Student: The target is a CENP-V/GFA domain-containing protein from Mycosphaerellales, and the site mixes greasy side chains, prolines and a few charges. How can an antibody cover the nonpolar parts without leaving polar groups stripped of water and unpartnered?

Target: MSYNGKCHCGHHEWTVELKDDQQNHILCHCDTCKILGGGAFTMNQIIPKNQLKITKGGEPSKYTYYGDSGKGVNCYYCPKCTTHIYHHQEVMGPDTIIARTALLKDGRDKFDVGAEIYGKAKMKWEKEIAQTFETLPPS

Starting antibody Fv, heavy and light chains: VH: EVKLQQSGAELVKPGASVKLSCTASGFLLDFYGIHWVKQRPGQGLEWIGRIELIDLITKYDPKFQGKATITVDMYSNIAYLRLTSLTSEDTAVYYCGRLPFFDNFELWGAGTTVTVSS VL: DIELTQSPSSVPVTLGESVSISCRSSTSVLEFNGLPFLYWFLQRPGQSPQLLIYYGSKRASGVSDRFSGSGSGTDFTLRISRVEAGDFGVYYCLQPSVTLNTFGSGTKLEIK

The two are predicted to dock like this:
């Protein structure tokens, strides 16, 4: 099913294709997500890169930081309003991205929470909403 | 070609140690890394452990604590399984494998036969 | 400790018949996006394991639609429709957990 995203200022627009089992939020509580998002967690889905298409505004701006593995995390955002559209963790290979589901017009309010990751960084006042993993799910 | 190439058969004496290798070709060892599995002759599969490459943490089944050590050389793209204080119960085929997580990428080595004989 | 009990331990099957294999866990299987972390493998004689099903119900690449997985919580089933000669071997379920992975006891599928 196709979902539409738009940054705050409207300069960038995109579509995200989500399969039935991808129509959920994954909450990430890691410290970086709190810093970059300015909130208690970020709301995400892990998808193949080709399921997200920028339809307006051209290629987003990129900010790269490096994780513990030494591999980059490439964050793609609107340069006009700073809306973070998706990121690519190089450790996950070239074809997997993490899209911000909080930005999907008909998805944000409709989707349930499918999992919580980096639960070790949850603040004491946060309830468990879904299956919570201390860092990441096992392989 | 994408594959996991395992080292050759080992014939060892009781009490010795052995180090098995598992070389990734056509892809880089990544995120969820490599699992090691034991199979004794005529027996089922036993999970030994895994190394999680995102944080380089190893996890072991309790029955292999102190017996097995899993390491990885990220530069050479090789995972290792070291077995110590070998007994006849360690005679088995040892497989390395990658299991899918956010992808459908699954891959197994052909196995390394270890024979412990007195 | 997690235990995965498979039943039956062995099942003779005639080519073209359908069969179901059960996997029961001593603990609830973890879920992600509503999908359980439960895998099914086939090991043919003298070969490495081959993944058939992951996330309880998703078929691995190149696996026939004759294989289907179902279940949740502690009870899972692998169904094989129209059994073919290449389907004989030992079937294993696998349950990942945060601390370890657990293989089931195995089910041998053999020609009747």
């Amino acid at each position: 099913m196709s979902y539409n995203g738009k940054c705050h200022c409207g300069h960038h627009e995109w579509t995200v294709e989500l399969k039935d089992d991808q129509q959920n939020h994954i909450l990430c509580h890691c410290d970086t997500c709190k810093i970059l998002g300015g909130g208690a967690f970020t709301m995400n889905q892990i998808i193949p890169k080709n399921q997200l298409k920028i339809t307006k505004g051209g290629e987003p701006s990129k900010y790269t930081y490096y994780g513990d593995s030494g591999k980059g995390v490439n964050c793609y955002y609107c340069p006009k309003c700073t809306t973070h559209i998706y990121h690519h963790q190089e450790v996950m290979g070239p074809d997997t991205i993490i899209a911000r589901t909080a930005l999907l017009k008909d998805g944000r309010d409709k989707f349930d929470v499918g999992a919580e990751i980096y639960g070790k960084a949850k603040m004491k006042w946060e309830k468990e909403i879904a299956q919570t993993f201390e860092t990441l799910p096992p392989s | 070609e994408v594959k996991l190439q395992q080292s050759g058969a080992e014939l060892v004496k009781p009490g010795a140690s052995v180090k098995l290798s598992c070389t990734a070709s056509g892809f880089l060892l990544d995120f969820y890394g490599i699992h090691w599995v034991k199979q004794r002759p005529g027996q089922g599969l036993e999970w030994i452990g895994r190394i999680e490459l995102i944080d380089l943490i190893t996890k072991y089944d309790p029955k292999f604590q102190g017996k097995a050590t899993i390491t990885v050389d990220m530069y050479s793209n090789i995972a290792y399984l070291r077995l110590t204080s070998l007994t006849s119960e360690d005679t088995a085929v040892y497989y390395c494998g990658r299991l899918p997580f956010f992808d459908n990428f699954e891959l197994w080595g052909a196995g390394t036969t270890v024979t412990v004989s007195s | 400790d997690i235990e995965l009990t498979q039943s039956p331990s062995s099942v003779p099957v005639t080519l073209g018949e359908s069969v179901s294999i059960s996997c029961r866990s001593s603990t609830s299987v973890l879920e992600f996006n509503g999908l359980p972390f439960l895998y099914w493998f086939l090991q043919r004689p003298g070969q490495s394991p081959q993944l058939l099903i992951y996330y309880g119900s998703k078929r691995a690449s190149g696996v026939s639609d004759r294989f289907s997985g179902s279940g949740s919580g502690t009870d899972f089933t692998l169904r094989i429709s129209r059994v073919e000669a290449g389907d004989f071997g030992v079937y294993y379920c696998l349950q990942p957990s945060v601390t370890l992975n657990t293989f089931g006891s195995g089910t041998k599928l053999e020609i009747k």

Tutor: We can follow that through a series of mutants, numbering each chain sequentially. All structures and binding changes here are computed by a model, not measured. The starting antibody, our first parent sequence, has no reliably predicted position on the target.

Student: What does light N33→T/P96→I do?

Tutor: Predicted binding is much stronger, and this becomes the parent sequence. A pose emerges in which light T33, in CDR-L1, rests against the target's N24, I26 and G114, while light I96, in CDR-L3, meets the target's P138. Both branched side chains plausibly suit these partly nonpolar surfaces, but their contributions can't be separated.

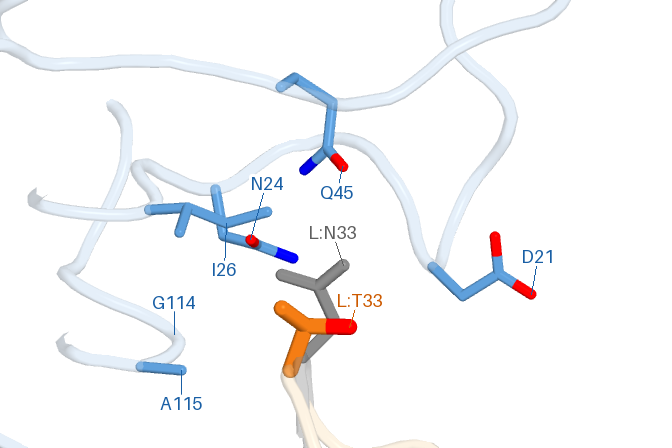
Light N33→T near target N24, I26 and G114, with the old side chain gray, the new one orange and target residues blue. Throughout, dashed lines are the polar contacts of just the one model drawn; the text goes by what most predictions agree on, which may be fewer bonds.

Student: And heavy F101→L, in CDR-H3?

Tutor: It is predicted to be advantageous, and we keep it. The phenylalanine touches the target's M92, P137 and S139; leucine gives up M92. Heavy Y32 now lies against M92 and hydrogen-bonds to its backbone, and heavy H35 reaches target S139. A smaller hydrophobic side chain may let its neighbours settle closer.

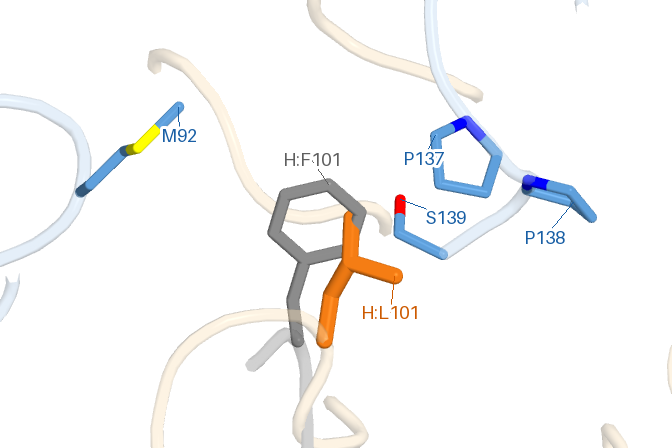
Heavy F101→L with target M92, P137, P138 and S139.

Student: How does heavy L28→T/light L35→N fare?

Tutor: The pair is predicted to be tolerated, with no real gain, so the parent sequence stays. Heavy T28 hydrogen-bonds to the target's K71, which leucine only grazes. Light N35 keeps the contact with target D21 and adds a hydrogen bond. Perhaps these bonds merely replace ones the same groups would make with water.

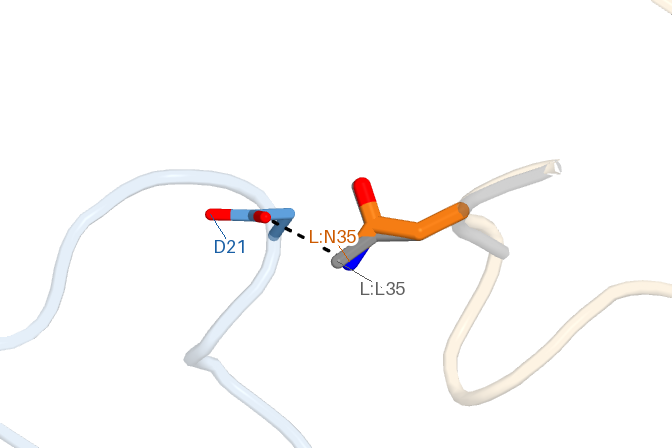
Light L35→N beside target D21.

Student: What about light L30→V?

Tutor: This mutant is predicted to bind worse and is set aside. The leucine, in CDR-L1, spans the target's F133 and P138, whereas valine reaches only F133. Light V98 picks up F133 too, apparently without compensating. Leucine's extra length seems useful for bridging the two rings.

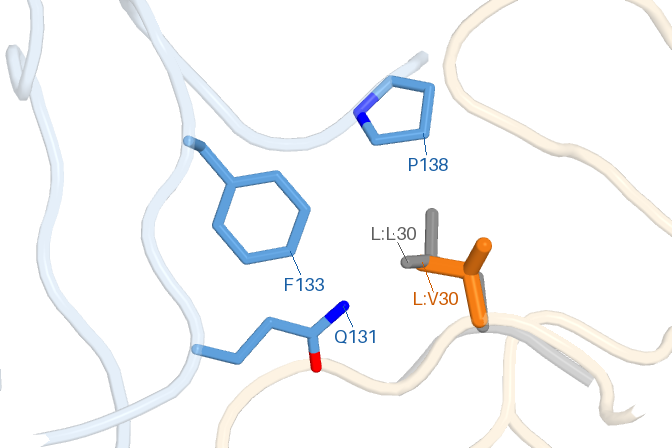
Light L30→V with target Q131, F133 and P138.

Student: What happens with heavy Y32→F/I54→D/L101→M?

Tutor: Predicted binding is weaker, so we keep the parent sequence. Heavy F32 lacks tyrosine's hydroxyl and loses both the hydrogen bond and the packing with target M92. In CDR-H2, heavy D54 only skims target L136, offering a charge where isoleucine offers a greasy partner. Heavy M101 retains leucine's contacts, but heavy F102 loses target L136 and a backbone hydrogen bond to target T96. Any of these could contribute.

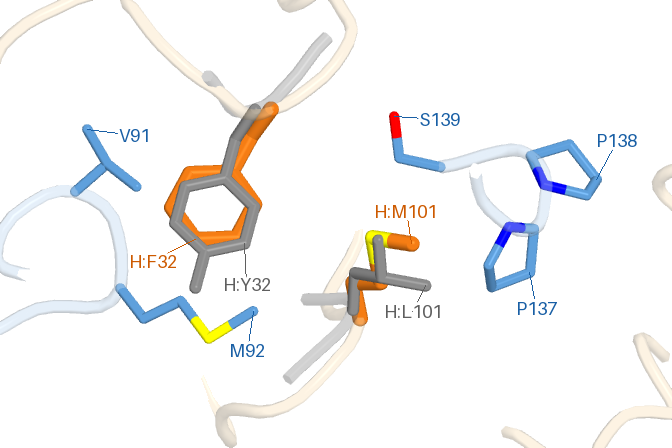
Heavy L101→M and Y32→F with target V91, M92, P137, P138 and S139.

Student: And light L35→Y?

Tutor: It is predicted to be damaging and is dropped. Tyrosine sits against the target's D21 just as leucine does, while light F32 loses target I117. The bulkier ring might nudge CDR-L1, though the contacts give no firm explanation.

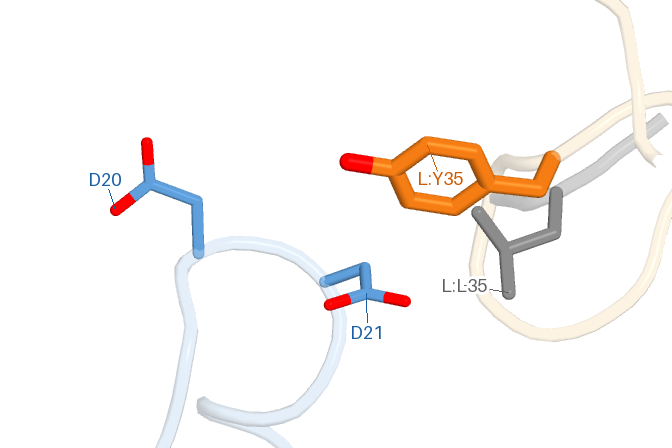
Light L35→Y beside target D20 and D21.

Student: What comes of heavy L29→S/D55→E/L99→K?

Tutor: This mutant is predicted to bind better and becomes the parent sequence. Neither leucine has a lasting contact with the target. Now heavy S29 hydrogen-bonds to the backbone of target V91, and heavy K99 bonds to the backbone of target P138 and leans on S139. Heavy D55 only brushes target T135, while the longer glutamate forms a salt bridge with target K120. Together, the new polar partnerships seem to outweigh heavy Y32 losing target M92 and heavy F31 losing target L136.

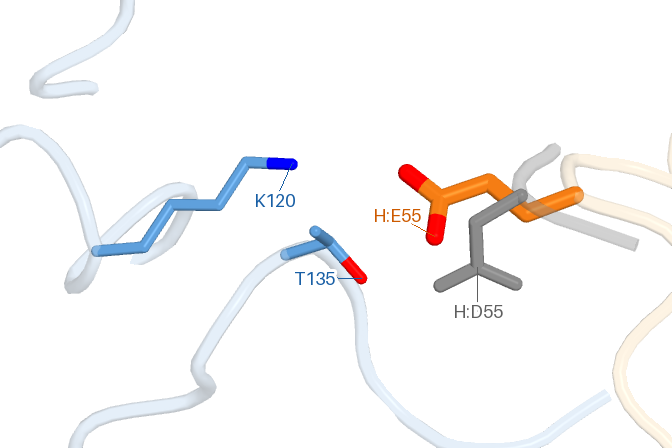
Heavy D55→E with target K120 and T135.

Student: How about heavy L28→T/F31→A/G33→A, all in CDR-H1?

Tutor: Predicted binding is stronger, and these mutations carry forward. Heavy F31 lies against the target's V91 and M92; alanine keeps M92 and makes a backbone-to-backbone hydrogen bond with V91. Removing the ring may let the main chains approach. Heavy A33 adds a methyl against target S139, which glycine scarcely reaches, and heavy E55 gains a hydrogen bond to target T135. Heavy T28 has only a faint touch on target P94 where leucine sits firmly, so it could be a passenger.

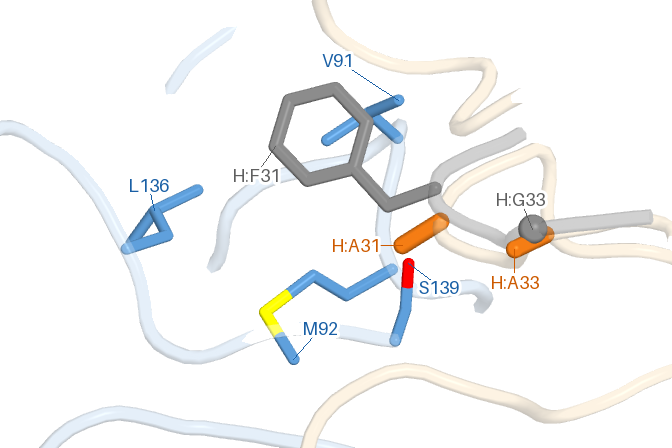
Heavy F31→A and G33→A with target V91, M92, L136 and S139.

Student: What does heavy T28→V/S29→P/light F37→P give?

Tutor: Much weaker predicted binding, so the parent sequence stands. The model can no longer place the antibody reliably. In the parent, heavy T28 is at the fringe, heavy S29 engages target V91 and M92, and light F37 covers target P138. Proline restricts the backbone and has no amide hydrogen to donate, so the substitutions may distort CDR-H1 and CDR-L1, besides removing a useful ring.

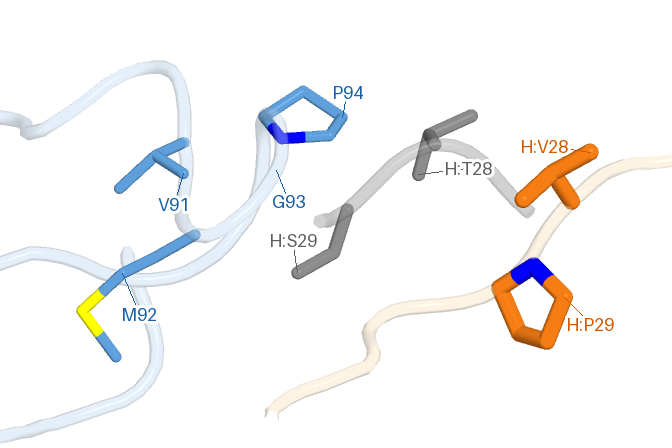
Heavy S29→P and T28→V, laid onto the parent's pose, with target V91, M92, G93 and P94.

Student: And heavy T28→I/F102→W/light V98→F?

Tutor: The combination is predicted to be severely damaging and is discarded. Heavy I28 makes no persistent contact. Heavy W102 keeps phenylalanine's partners, target I46, M92 and P137, and adds L136; light F98 keeps target F133 and adds P138. Meanwhile heavy S29 loses target M92, and heavy E55 its bond to target T135. Crowding by the larger rings is possible, but the contacts don't explain so large a drop.

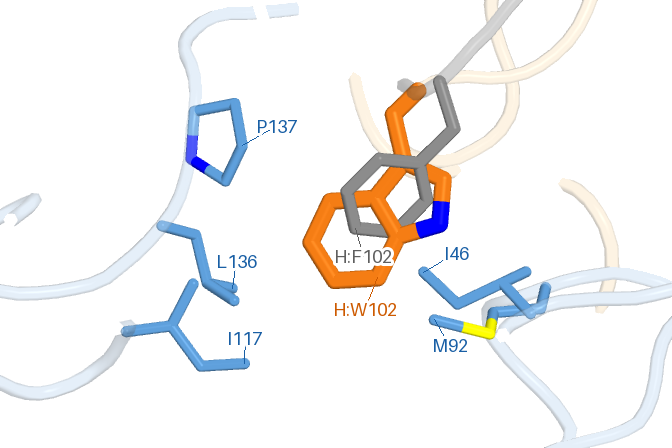
Heavy F102→W with target I46, M92, I117, L136 and P137.

Student: What about heavy S29→N?

Tutor: Predicted binding is essentially unchanged, and serine stays. Asparagine still touches the target's M92, but the hydrogen bond to the V91 backbone disappears, as does the one between heavy E55 and target T135. That suggests neither bond is indispensable here.

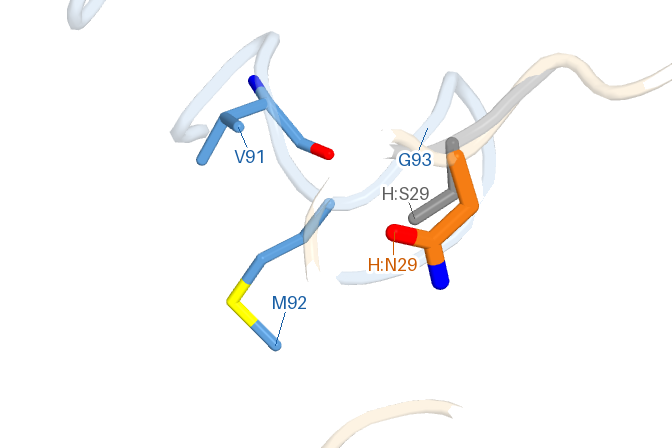
Heavy S29→N with target V91, M92 and G93.

Student: How does heavy A31→F/E52→H/light I96→H do?

Tutor: It is predicted to bind far worse, leaving the parent sequence in place. Heavy F31 touches the target's V91 and L136 but gives up alanine's backbone bond and M92 contact, consistent with a small residue fitting better. Heavy position 52 is marginal with either side chain. Light H96 stays on target P138 and adds a hydrogen bond to its backbone, while heavy L101 loses target S139 and light V98 trades target F133 for P138. No single mutation can be blamed.

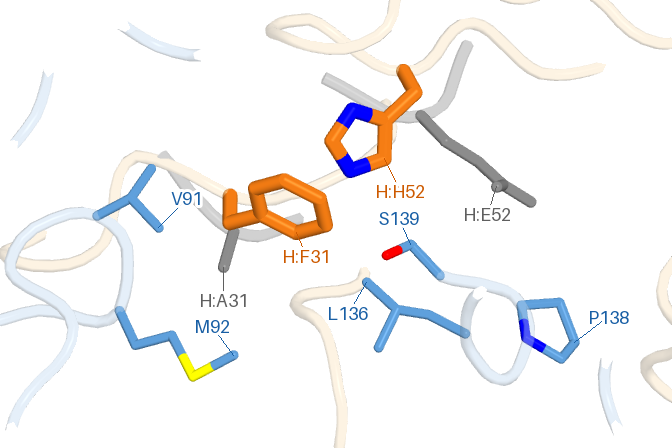
Heavy A31→F and E52→H with target V91, M92, L136, P138 and S139.

Student: And heavy Y32→L/light F32→I?

Tutor: Predicted binding is far weaker, and neither mutation is kept. Light F32 spreads across the target's I26, A115, F133 and P137; isoleucine retains only F133 and P137, probably lacking the ring's reach. Heavy L32 meets target M92, whereas the tyrosine just skims S139. However, heavy S29 lets go of target V91 and M92, heavy D30 loses its salt bridge to target K71, and heavy E55 comes near the like-charged target D68.

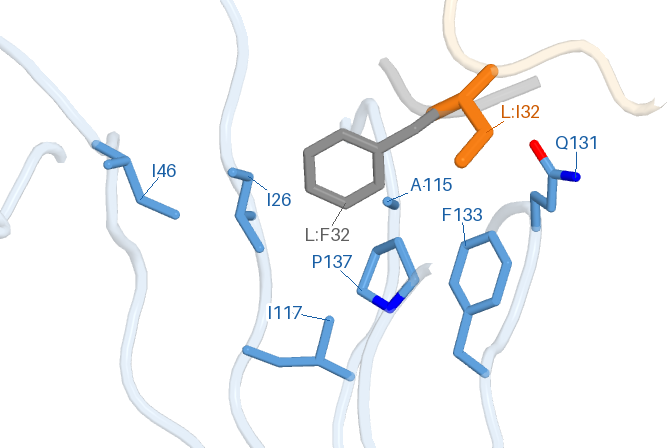
Light F32→I with target I26, I46, A115, I117, Q131, F133 and P137.

Student: What happens with heavy A33→I/L101→D?

Tutor: This is predicted to be very damaging and is not adopted. Heavy L101 nestles against the target's L136, P137 and S139, but aspartate leaves them and only brushes M92 and T96. A carboxylate is likely a poor match for that largely nonpolar stretch. Heavy I33 adds target P138 to alanine's S139 contact, yet its bulk may displace CDR-H1, since heavy S29 and D30 both lose their bonds to target V91.

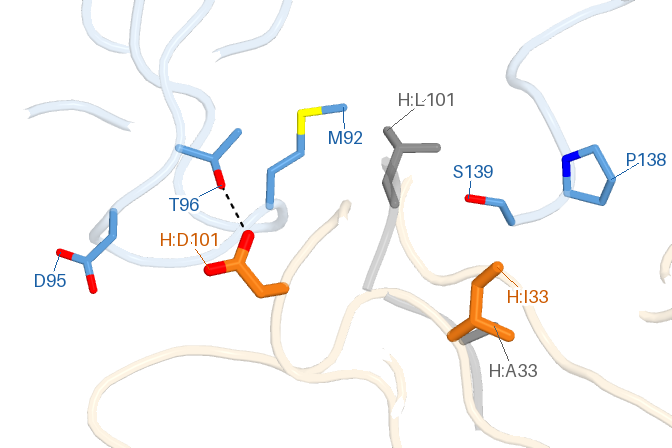
Heavy L101→D and A33→I, with the parent laid onto the mutant's pose, near target M92, D95, T96, P138 and S139.

Student: Which design comes out best overall?

Tutor: The one carrying heavy L28→T/L29→S/F31→A/G33→A/D55→E/L99→K/F101→L and light N33→T/P96→I. It is predicted to bind far better than the start, with a confidently modelled interface.

Final sequences: VH: EVKLQQSGAELVKPGASVKLSCTASGFTSDAYAIHWVKQRPGQGLEWIGRIELIELITKYDPKFQGKATITVDMYSNIAYLRLTSLTSEDTAVYYCGRKPLFDNFELWGAGTTVTVSS VL: DIELTQSPSSVPVTLGESVSISCRSSTSVLEFTGLPFLYWFLQRPGQSPQLLIYYGSKRASGVSDRFSGSGSGTDFTLRISRVEAGDFGVYYCLQISVTLNTFGSGTKLEIK

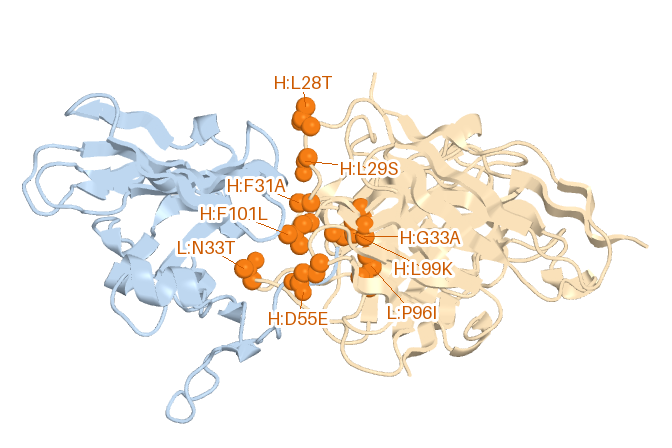
The final complex, with the target pale blue, the antibody pale orange and side chains that differ from the start as orange spheres.

Student: So what does this target want from a binder?

Tutor: The predictions favor hydrophobic cover of the right size over the target's F133 and L136 to P138, supplied by heavy I54, L101 and F102 and light L30, F32, F37, I96 and V98. The rings of heavy F102 and light F32 also reach target I46 and I26 respectively, and light T33 fits against target G114. Leucine at heavy 101 and light 30 has the most direct support, since single mutations test both.

They also favor small residues at heavy 31 and 33, and serine or asparagine at heavy 29, with CDR-H1 close enough to pair with the target's V91 backbone. Heavy H35 and K99 attend to target S139, while heavy D30 and light K58 form salt bridges with target K71 and D21.

The predictions disfavor valine at light 30 and tyrosine at light 35. Less certainly, because these come in combinations, they argue against aspartate at heavy 54 or 101, proline at heavy 29 or light 37, losing the ring at light 32, and extra bulk at heavy 31, 33 or 102 or light 98.